# Nanobody mutations against a Mariprofundus PH domain-containing protein

The target, a PH domain-containing protein from Mariprofundus: MPESQSTFIWYHAENLNMSEMKKWLKLVKEQTGAECRLYVRRKEGKTTFMESYADISPATTMAIEGLAAAHPLFNGISRRAESFLRIDEL

The starting nanobody, numbered sequentially along its chain: EVQLVESGGGLVQPGGSLRLSCAASDYIFSFFFMGWYRQAPGKGREFVAAIYRTGEITYADSVKGRFTISRDNSKNTVYLQMNSLRAEDTAVYYCAADASRNRRSAYWGQGTQVTVSS

Modelled complex:
């Protein structure tokens, strides 16, 4: 039975260049096949981004984080990943 | 169905070297990536290294400069050369790949044990 996981990766960052973010998400799709929906929250002077990946494997999550660890866009940025099993039978 | 078979694990002294292999059992050129992961006793599985579709390579910080991933496309095989091994590298090492045709699940090998002990 395939494991349908959704992975959410969030981080605080104030001055990310949106053009570089688009290049990052394109790179992720090209290298891993994973498609991201990107979310942002601005609250109490903090900016939080969240990358959302539906239906990816744990190996793919780790591969995305491997790419991110090597990517200068995220220097000094702590990424936190949380994965959830999708419930299909509701 | 694609199967991944790891080999090359064993017992080695600190400072030693091992070369792991991960052979695919079928015709694979459509994977987005192939990578190495490891799991030490009582810990979660952690990323070690990956080679991606376009040939990009990434390493976990803990292994940079000591481990080298490579691929032989003619043999559908990925290698992990592990040098300057330390006790903390002791783990079961798994090979994994994500198939472009079915991205809901990865293919995983059964794992190969690496033990670094004096």

Every structure and binding outcome here is a computed prediction rather than a measurement.

## Candidate 1: R104G

What happens when R104G removes a long, charged side chain from the binder's CDR3?

By the model, the candidate is more likely to bind than the starting design, and it becomes the incumbent. The arginine only grazes the target's E3, D55 and S57, whereas the glycine forms a backbone-to-backbone hydrogen bond with D55. Glycine's flexibility may let the loop settle closer to that target strand.

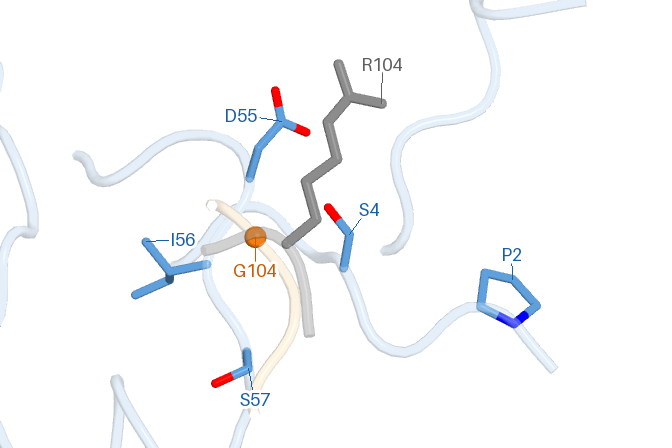
R104G near the target's S4, D55 and S57, with the old side chain in gray, the new in orange and target residues in blue. Only one of the repeated predictions is pictured each time, with dashes for its possible hydrogen bonds; a bond that most other predictions lack is treated as absent in the text.

## Candidate 2: Y52F

How does the binder respond when Y52F takes a hydroxyl off a CDR2 ring?

Predicted binding becomes more likely, so the mutation is kept. The tyrosine lies against the target's Q31, T32, A63 and L67 and hydrogen-bonds to the backbone of A63. Phenylalanine gives up that bond and the T32 contact, and the binder's R53 and T54 lose their backbone bonds to target Q31. These losses do not explain the gain, though a nonpolar ring may better suit the greasy surface of A63 and L67.

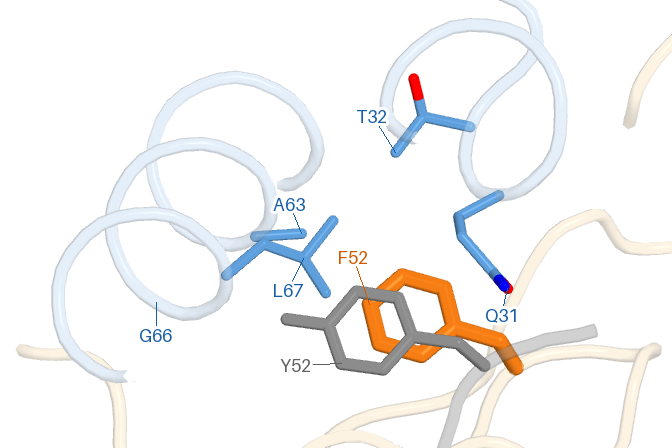
Y52F beside the target's Q31, T32, A63 and L67.

## Candidate 3: D98Q

What comes of D98Q, which trades a CDR3 acid for a longer, neutral amide?

The model rates this candidate more likely to bind, making it the new incumbent. Aspartate hydrogen-bonds to the target's T60, while glutamine reaches both T60 and S57. The binder's R103 also gains a backbone-to-backbone bond with target S57. An amide can both donate and accept hydrogen bonds, which probably suits these hydroxyl-bearing residues.

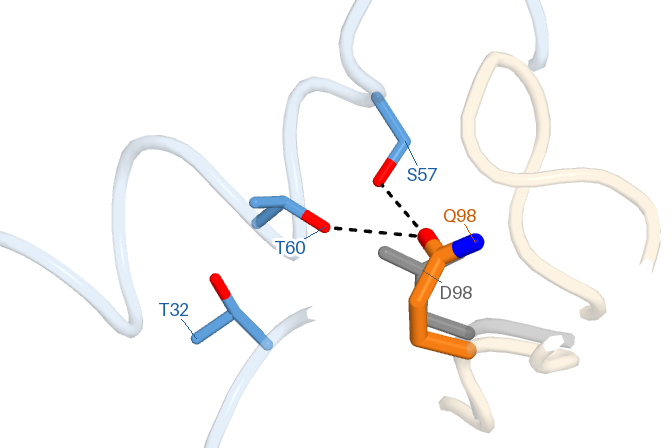
D98Q with the target's T32, S57 and T60.

## Candidate 4: F32Y

Does it matter if F32Y adds a hydroxyl to a ring in CDR1?

The modelled likelihood of binding is about the same, and the incumbent stays. Either ring rests on the target's Q31, T32 and G33, where a helix gives way to a loop. The hydroxyl adds no hydrogen bond to the target, so the ring itself seems to do the work.

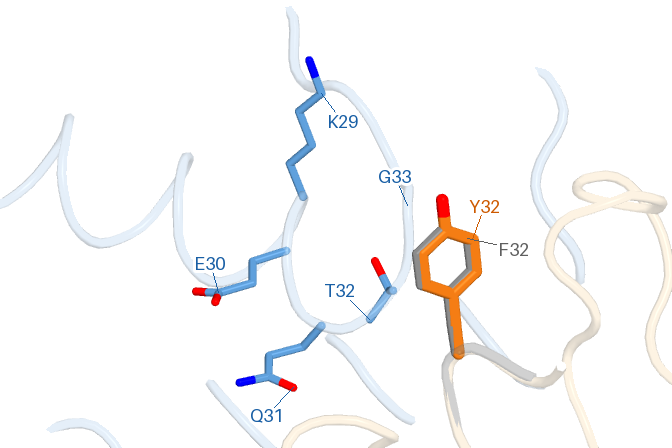
F32Y next to the target's Q31, T32 and G33.

## Candidate 5: R103S

What is the effect of shortening a CDR3 arginine with R103S?

The candidate is far less likely to bind, according to the model, and is dropped. In the incumbent, R103 bonds through its backbone to the backbone of target S57. With serine, the binder cannot be placed reliably at all. Serine has the same backbone atoms, so that bond alone does not explain the result; the arginine side chain may help hold the loop in position.

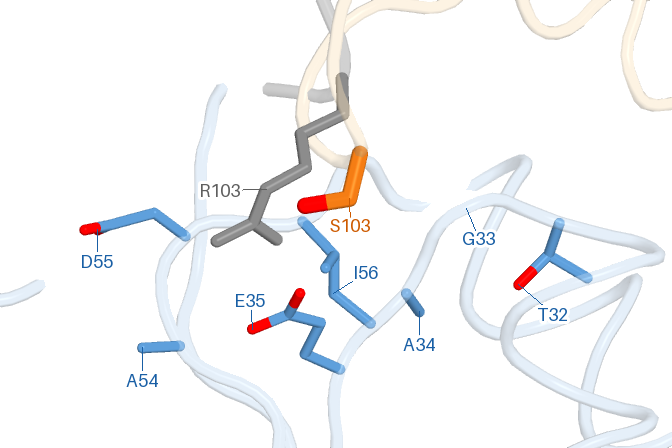
R103S near the target's G33, A34, E35 and D55.

## Candidate 6: Q98E

How does Q98E fare, putting an acid of similar shape in place of the CDR3 amide?

It leaves the binder less likely to bind in the model, so glutamine stays. Glutamate still hydrogen-bonds to the target's S57 and T60, but the backbone bond from binder R103 to S57 disappears. That bond is also absent with aspartate at 98, suggesting that the neutral amide supports the loop better than either acid.

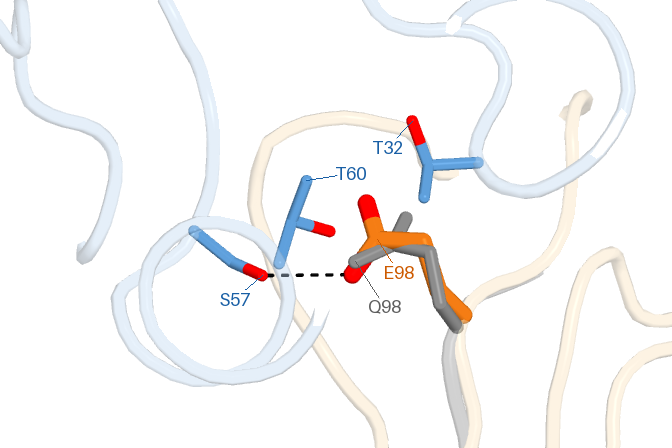
Q98E with the target's T32, S57 and T60.

## Candidate 7: F33L

What follows when F33L replaces a CDR1 aromatic with a branched hydrophobic side chain?

The predicted chance of binding falls sharply, and the incumbent stands. F33 nestles among the target's T32, A59, T60 and A63, bridging two helical stretches. The leucine version yields no dependable model of the complex. Hydrophobicity alone appears insufficient here, perhaps because only a broad, flat ring spans the space between these small residues.

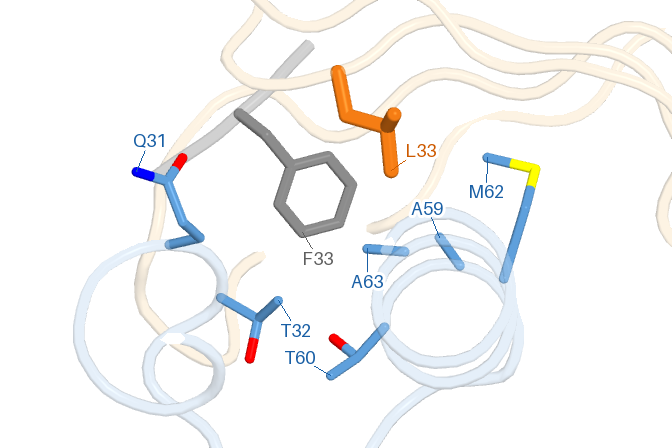
F33L among the target's T32, A59, T60 and A63.

## Candidate 8: T54A

What does T54A, a trim to a small polar residue in CDR2, do to the design?

By the model, this candidate is much less likely to bind, and it is set aside. The threonine both hydrogen-bonds to the target's Q31 and presses against it, whereas alanine hardly reaches it. Threonine's hydroxyl and methyl probably make a close-fitting partner for the glutamine, though this mutation removes them together and cannot separate their roles.

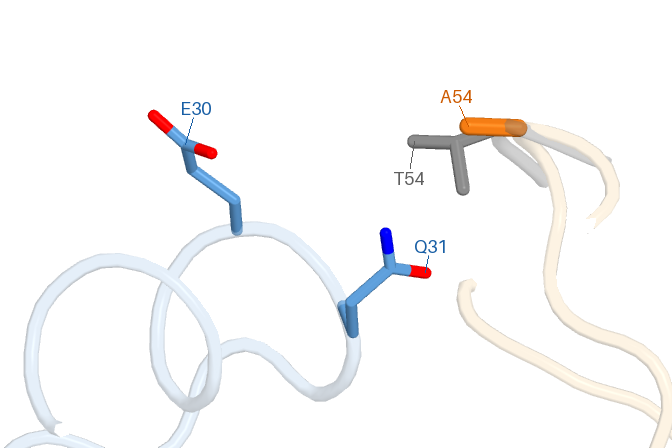
T54A beside the target's E30 and Q31.

## Candidate 9: A106T

And what of A106T, which adds a hydroxyl and some bulk to CDR3?

Binding is predicted to be less likely, so alanine remains. It only brushes the target's S57 and A59, while threonine leans on S57 and hydrogen-bonds to it, and binder T58 gains contact with target L67. However, the binder loses backbone bonds from R103 to target S57 and from G104 to target S4, its partner in the current incumbent. The new contact seems to come at the expense of the loop's fit.

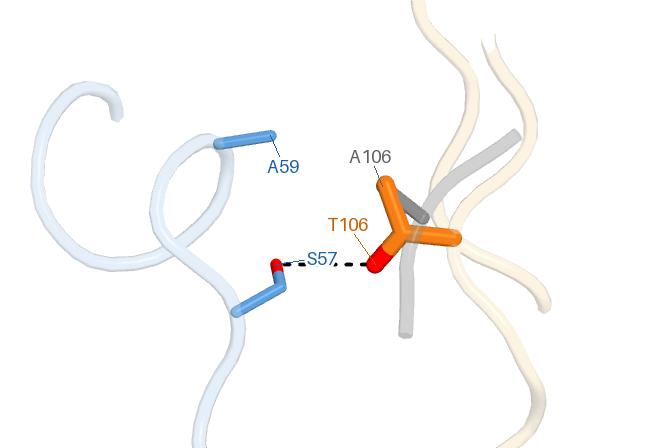
A106T near the target's S57 and A59.

## Candidate 10: S105Y

How does a large ring in CDR3, introduced by S105Y, change the prospects?

The model finds the candidate less likely to bind, and the incumbent is unchanged. Serine makes only glancing contact with the target's S57; tyrosine instead lies against E3, near the target's N-terminus. The contacts give no clear reason for the decline, although a chain end is often mobile and may offer little support.

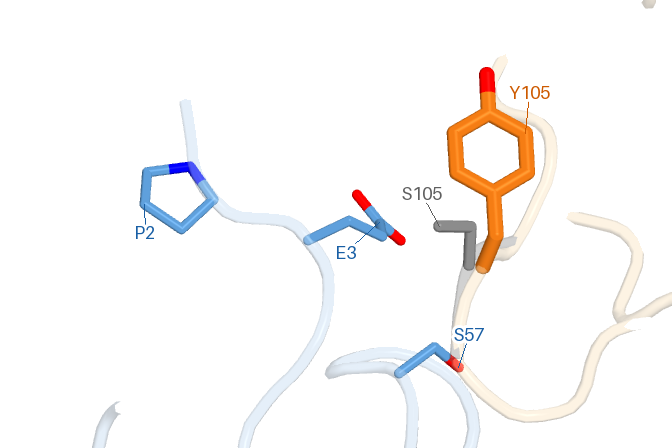
S105Y with the target's P2, E3 and S57.

## Candidate 11: G104R

With F52 and Q98 now in the binder, what happens if G104R restores the original arginine?

The reversal makes binding less likely by the model, and glycine is retained. Arginine keeps the backbone bond to the target's S4, rests against S4 and D55, and forms a salt bridge with D55. The added contacts do not account for the outcome. An exposed salt bridge often earns little, and the loop may benefit more from backbone angles that glycine adopts easily.

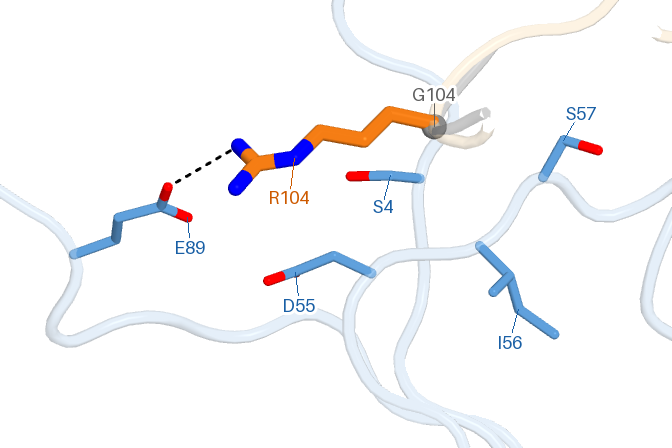
G104R near the target's S4, D55 and S57.

## Candidate 12: F52H

What results from F52H, which puts a smaller, polar ring into CDR2?

This candidate is far less likely to bind, the model predicts, and it goes no further. F52 covers the target's Q31, A63 and L67, but with histidine no reliable binding arrangement emerges. Phenylalanine outranks tyrosine here and histidine does poorly, a pattern consistent with a site that prefers a nonpolar ring.

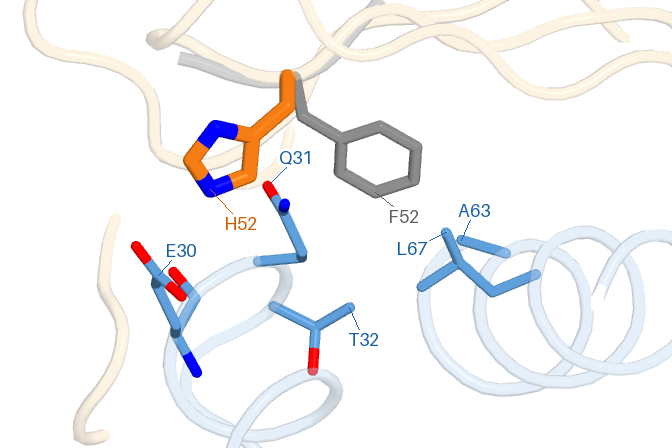
F52H laid onto the earlier design's pose, beside the target's Q31, A63 and L67.

## Candidate 13: Q98E, A99P and G104K

How do the CDR3 mutations Q98E, A99P and G104K behave together?

The combination is modelled as less likely to bind, and none of it is kept. E98 preserves the hydrogen bonds to the target's S57 and T60, but binder R103 again loses its backbone bond to S57. K104 merely skims the target's S4 and D55, without glycine's backbone bond to S4. Neither alanine nor proline at 99 touches the target consistently. Q98E is unfavorable alone and could be enough to explain the result, leaving the other mutations' shares unknown.

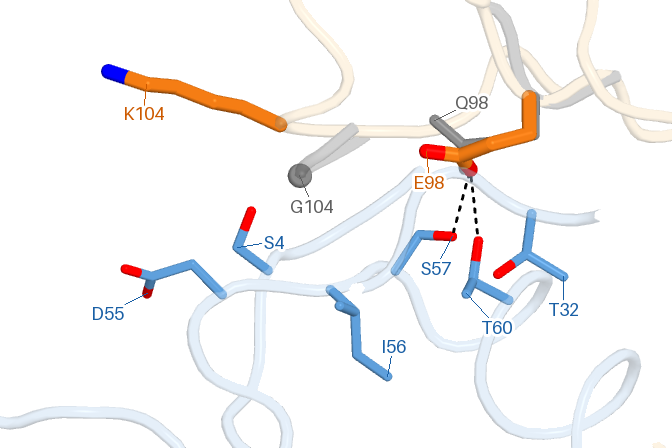
G104K and Q98E with the target's S4, D55, S57 and T60.

## Candidate 14: T58Y

What happens when T58Y swaps a CDR2 threonine for a much larger residue?

In the model, the likelihood of binding drops steeply, so threonine stays. It sits against the target's G66 and hydrogen-bonds to its backbone. Tyrosine spreads over G66, L67 and A70 but loses that bond, and the binder's framework residue F47 loses contact with G66. A helical glycine allows a very close approach, which the bulky ring may obstruct.

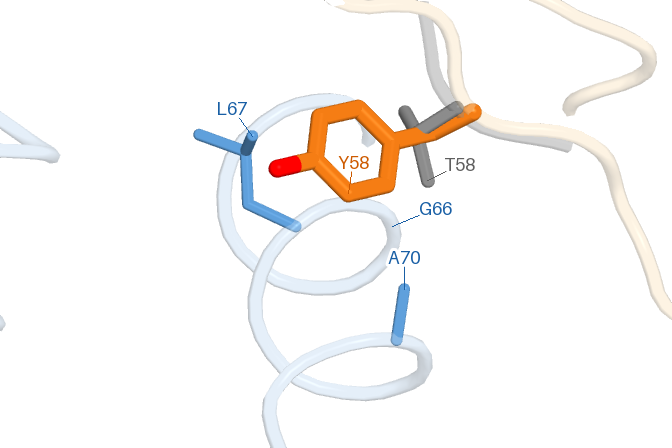
T58Y over the target's G66, L67 and A70.

## Candidate 15: F32I, A96G and S105N

What is the joint effect of F32I in CDR1 with A96G and S105N in CDR3?

Together they make the design far less likely to bind, by the model, and the incumbent holds. The complex can no longer be predicted with confidence. In the incumbent, F32 lies on the target's Q31, T32 and G33, while A96 and S105 lightly touch target A59 and S57, respectively. Losing the ring is a plausible cause, as is loosening CDR3 with glycine, but no mutation here is tested alone.

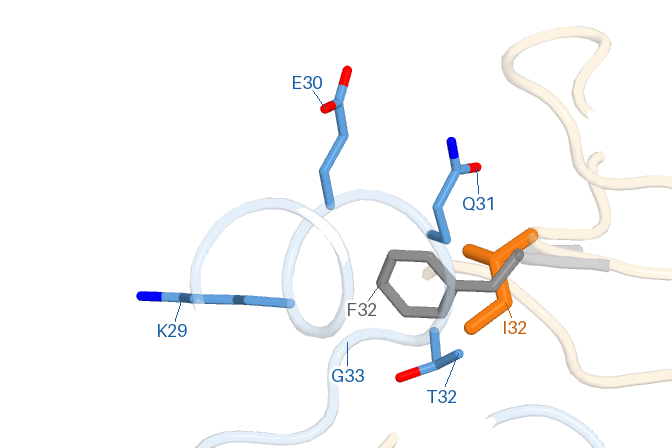
F32I laid onto the earlier design's pose, near the target's Q31, T32 and G33.

## Candidate 16: F32Y, E56L and S105T

What do F32Y, E56L and S105T, spread across the binder's CDRs, do in combination?

The model judges this candidate more likely to bind, and all three pass into the new incumbent. In CDR2, L56 settles against the target's Q31 and L67, which glutamate scarcely meets. Y32 keeps the old ring's contacts, and T105, like serine, only grazes target S57. Elsewhere, binder F47 gains contact with target A63 and binder T58 with L67, while binder F52 leaves A63 and G104 loses its bond to target S4.

Since F32Y alone changes little, leucine's hydrophobic fit against target L67 is an appealing explanation, but E56L is not isolated.

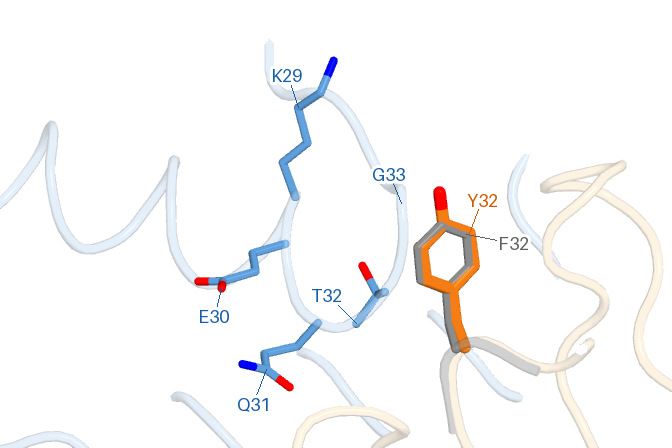
F32Y beside the target's Q31, T32 and G33.

## Candidate 17: A96K

How does the binder take A96K, a long, charged side chain at the base of CDR3?

Predicted binding becomes much less likely, and the mutation is discarded. Alanine sits just within reach of the target's A59, whereas the lysine variant has no trustworthy placement on the target. Lysine may crowd the area where binder F33, Y37 and W108 meet A59, or bury a charge without a partner.

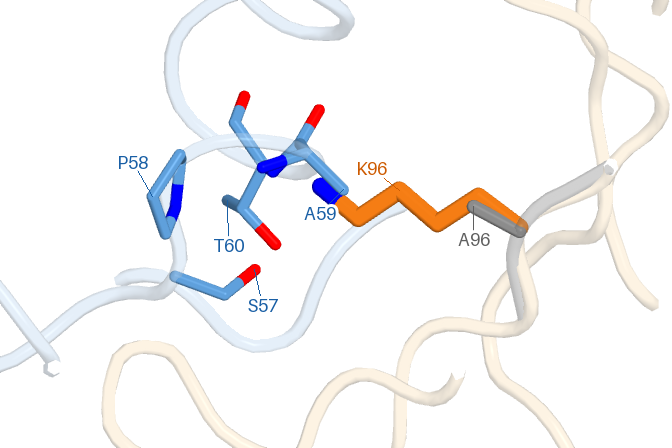
A96K laid onto the earlier design's pose, near the target's S57, P58, A59 and T60.

## What this target wants from a binder

The best design overall is candidate 16: EVQLVESGGGLVQPGGSLRLSCAASDYIFSFYFMGWYRQAPGKGREFVAAIFRTGLITYADSVKGRFTISRDNSKNTVYLQMNSLRAEDTAVYYCAAQASRNRGTAYWGQGTQVTVSS

It carries F32Y, Y52F, E56L, D98Q, R104G and S105T. By the model, it is far more likely to bind than the starting design, and its interface is predicted with confidence.

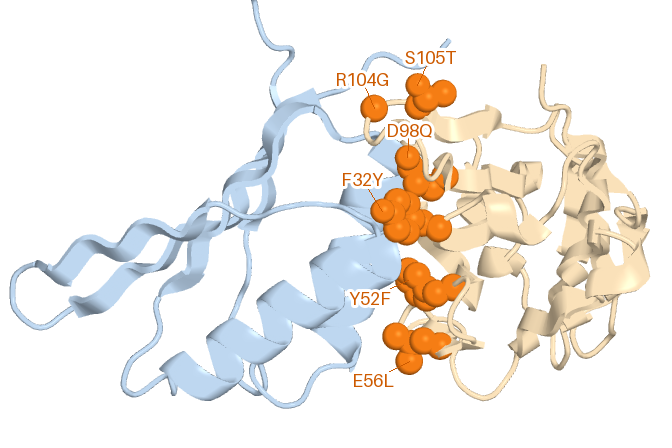
The final complex, with the target in pale blue, the binder in pale orange and side chains that differ from the start as orange spheres.

The predictions favor aromatic cover for the target's helices. Binder F33 fits among target T32, A59, T60 and A63, F52 meets Q31 and L67, and either phenylalanine or tyrosine at binder position 32 covers Q31 to G33. Leucine at binder position 56 adds nonpolar contact in the best combination. The framework's Y37, F47 and W108, never mutated here, line the target helix from A59 to G66.

They also favor well-placed neutral hydrogen bonders: binder T54 for target Q31, binder T58 for the backbone of target G66, and binder Q98 for target S57 and T60. In CDR3, the preference is for arginine at 103, glycine at 104 and alanine at 96 and 106.

The changes to avoid, by the model, are leucine at binder position 33, histidine at 52, alanine at 54, an acid at 98, serine at 103, and large side chains at 58, 96, 104 or 105. Extra contacts are no guarantee of a better prediction, especially when they displace backbone hydrogen bonds.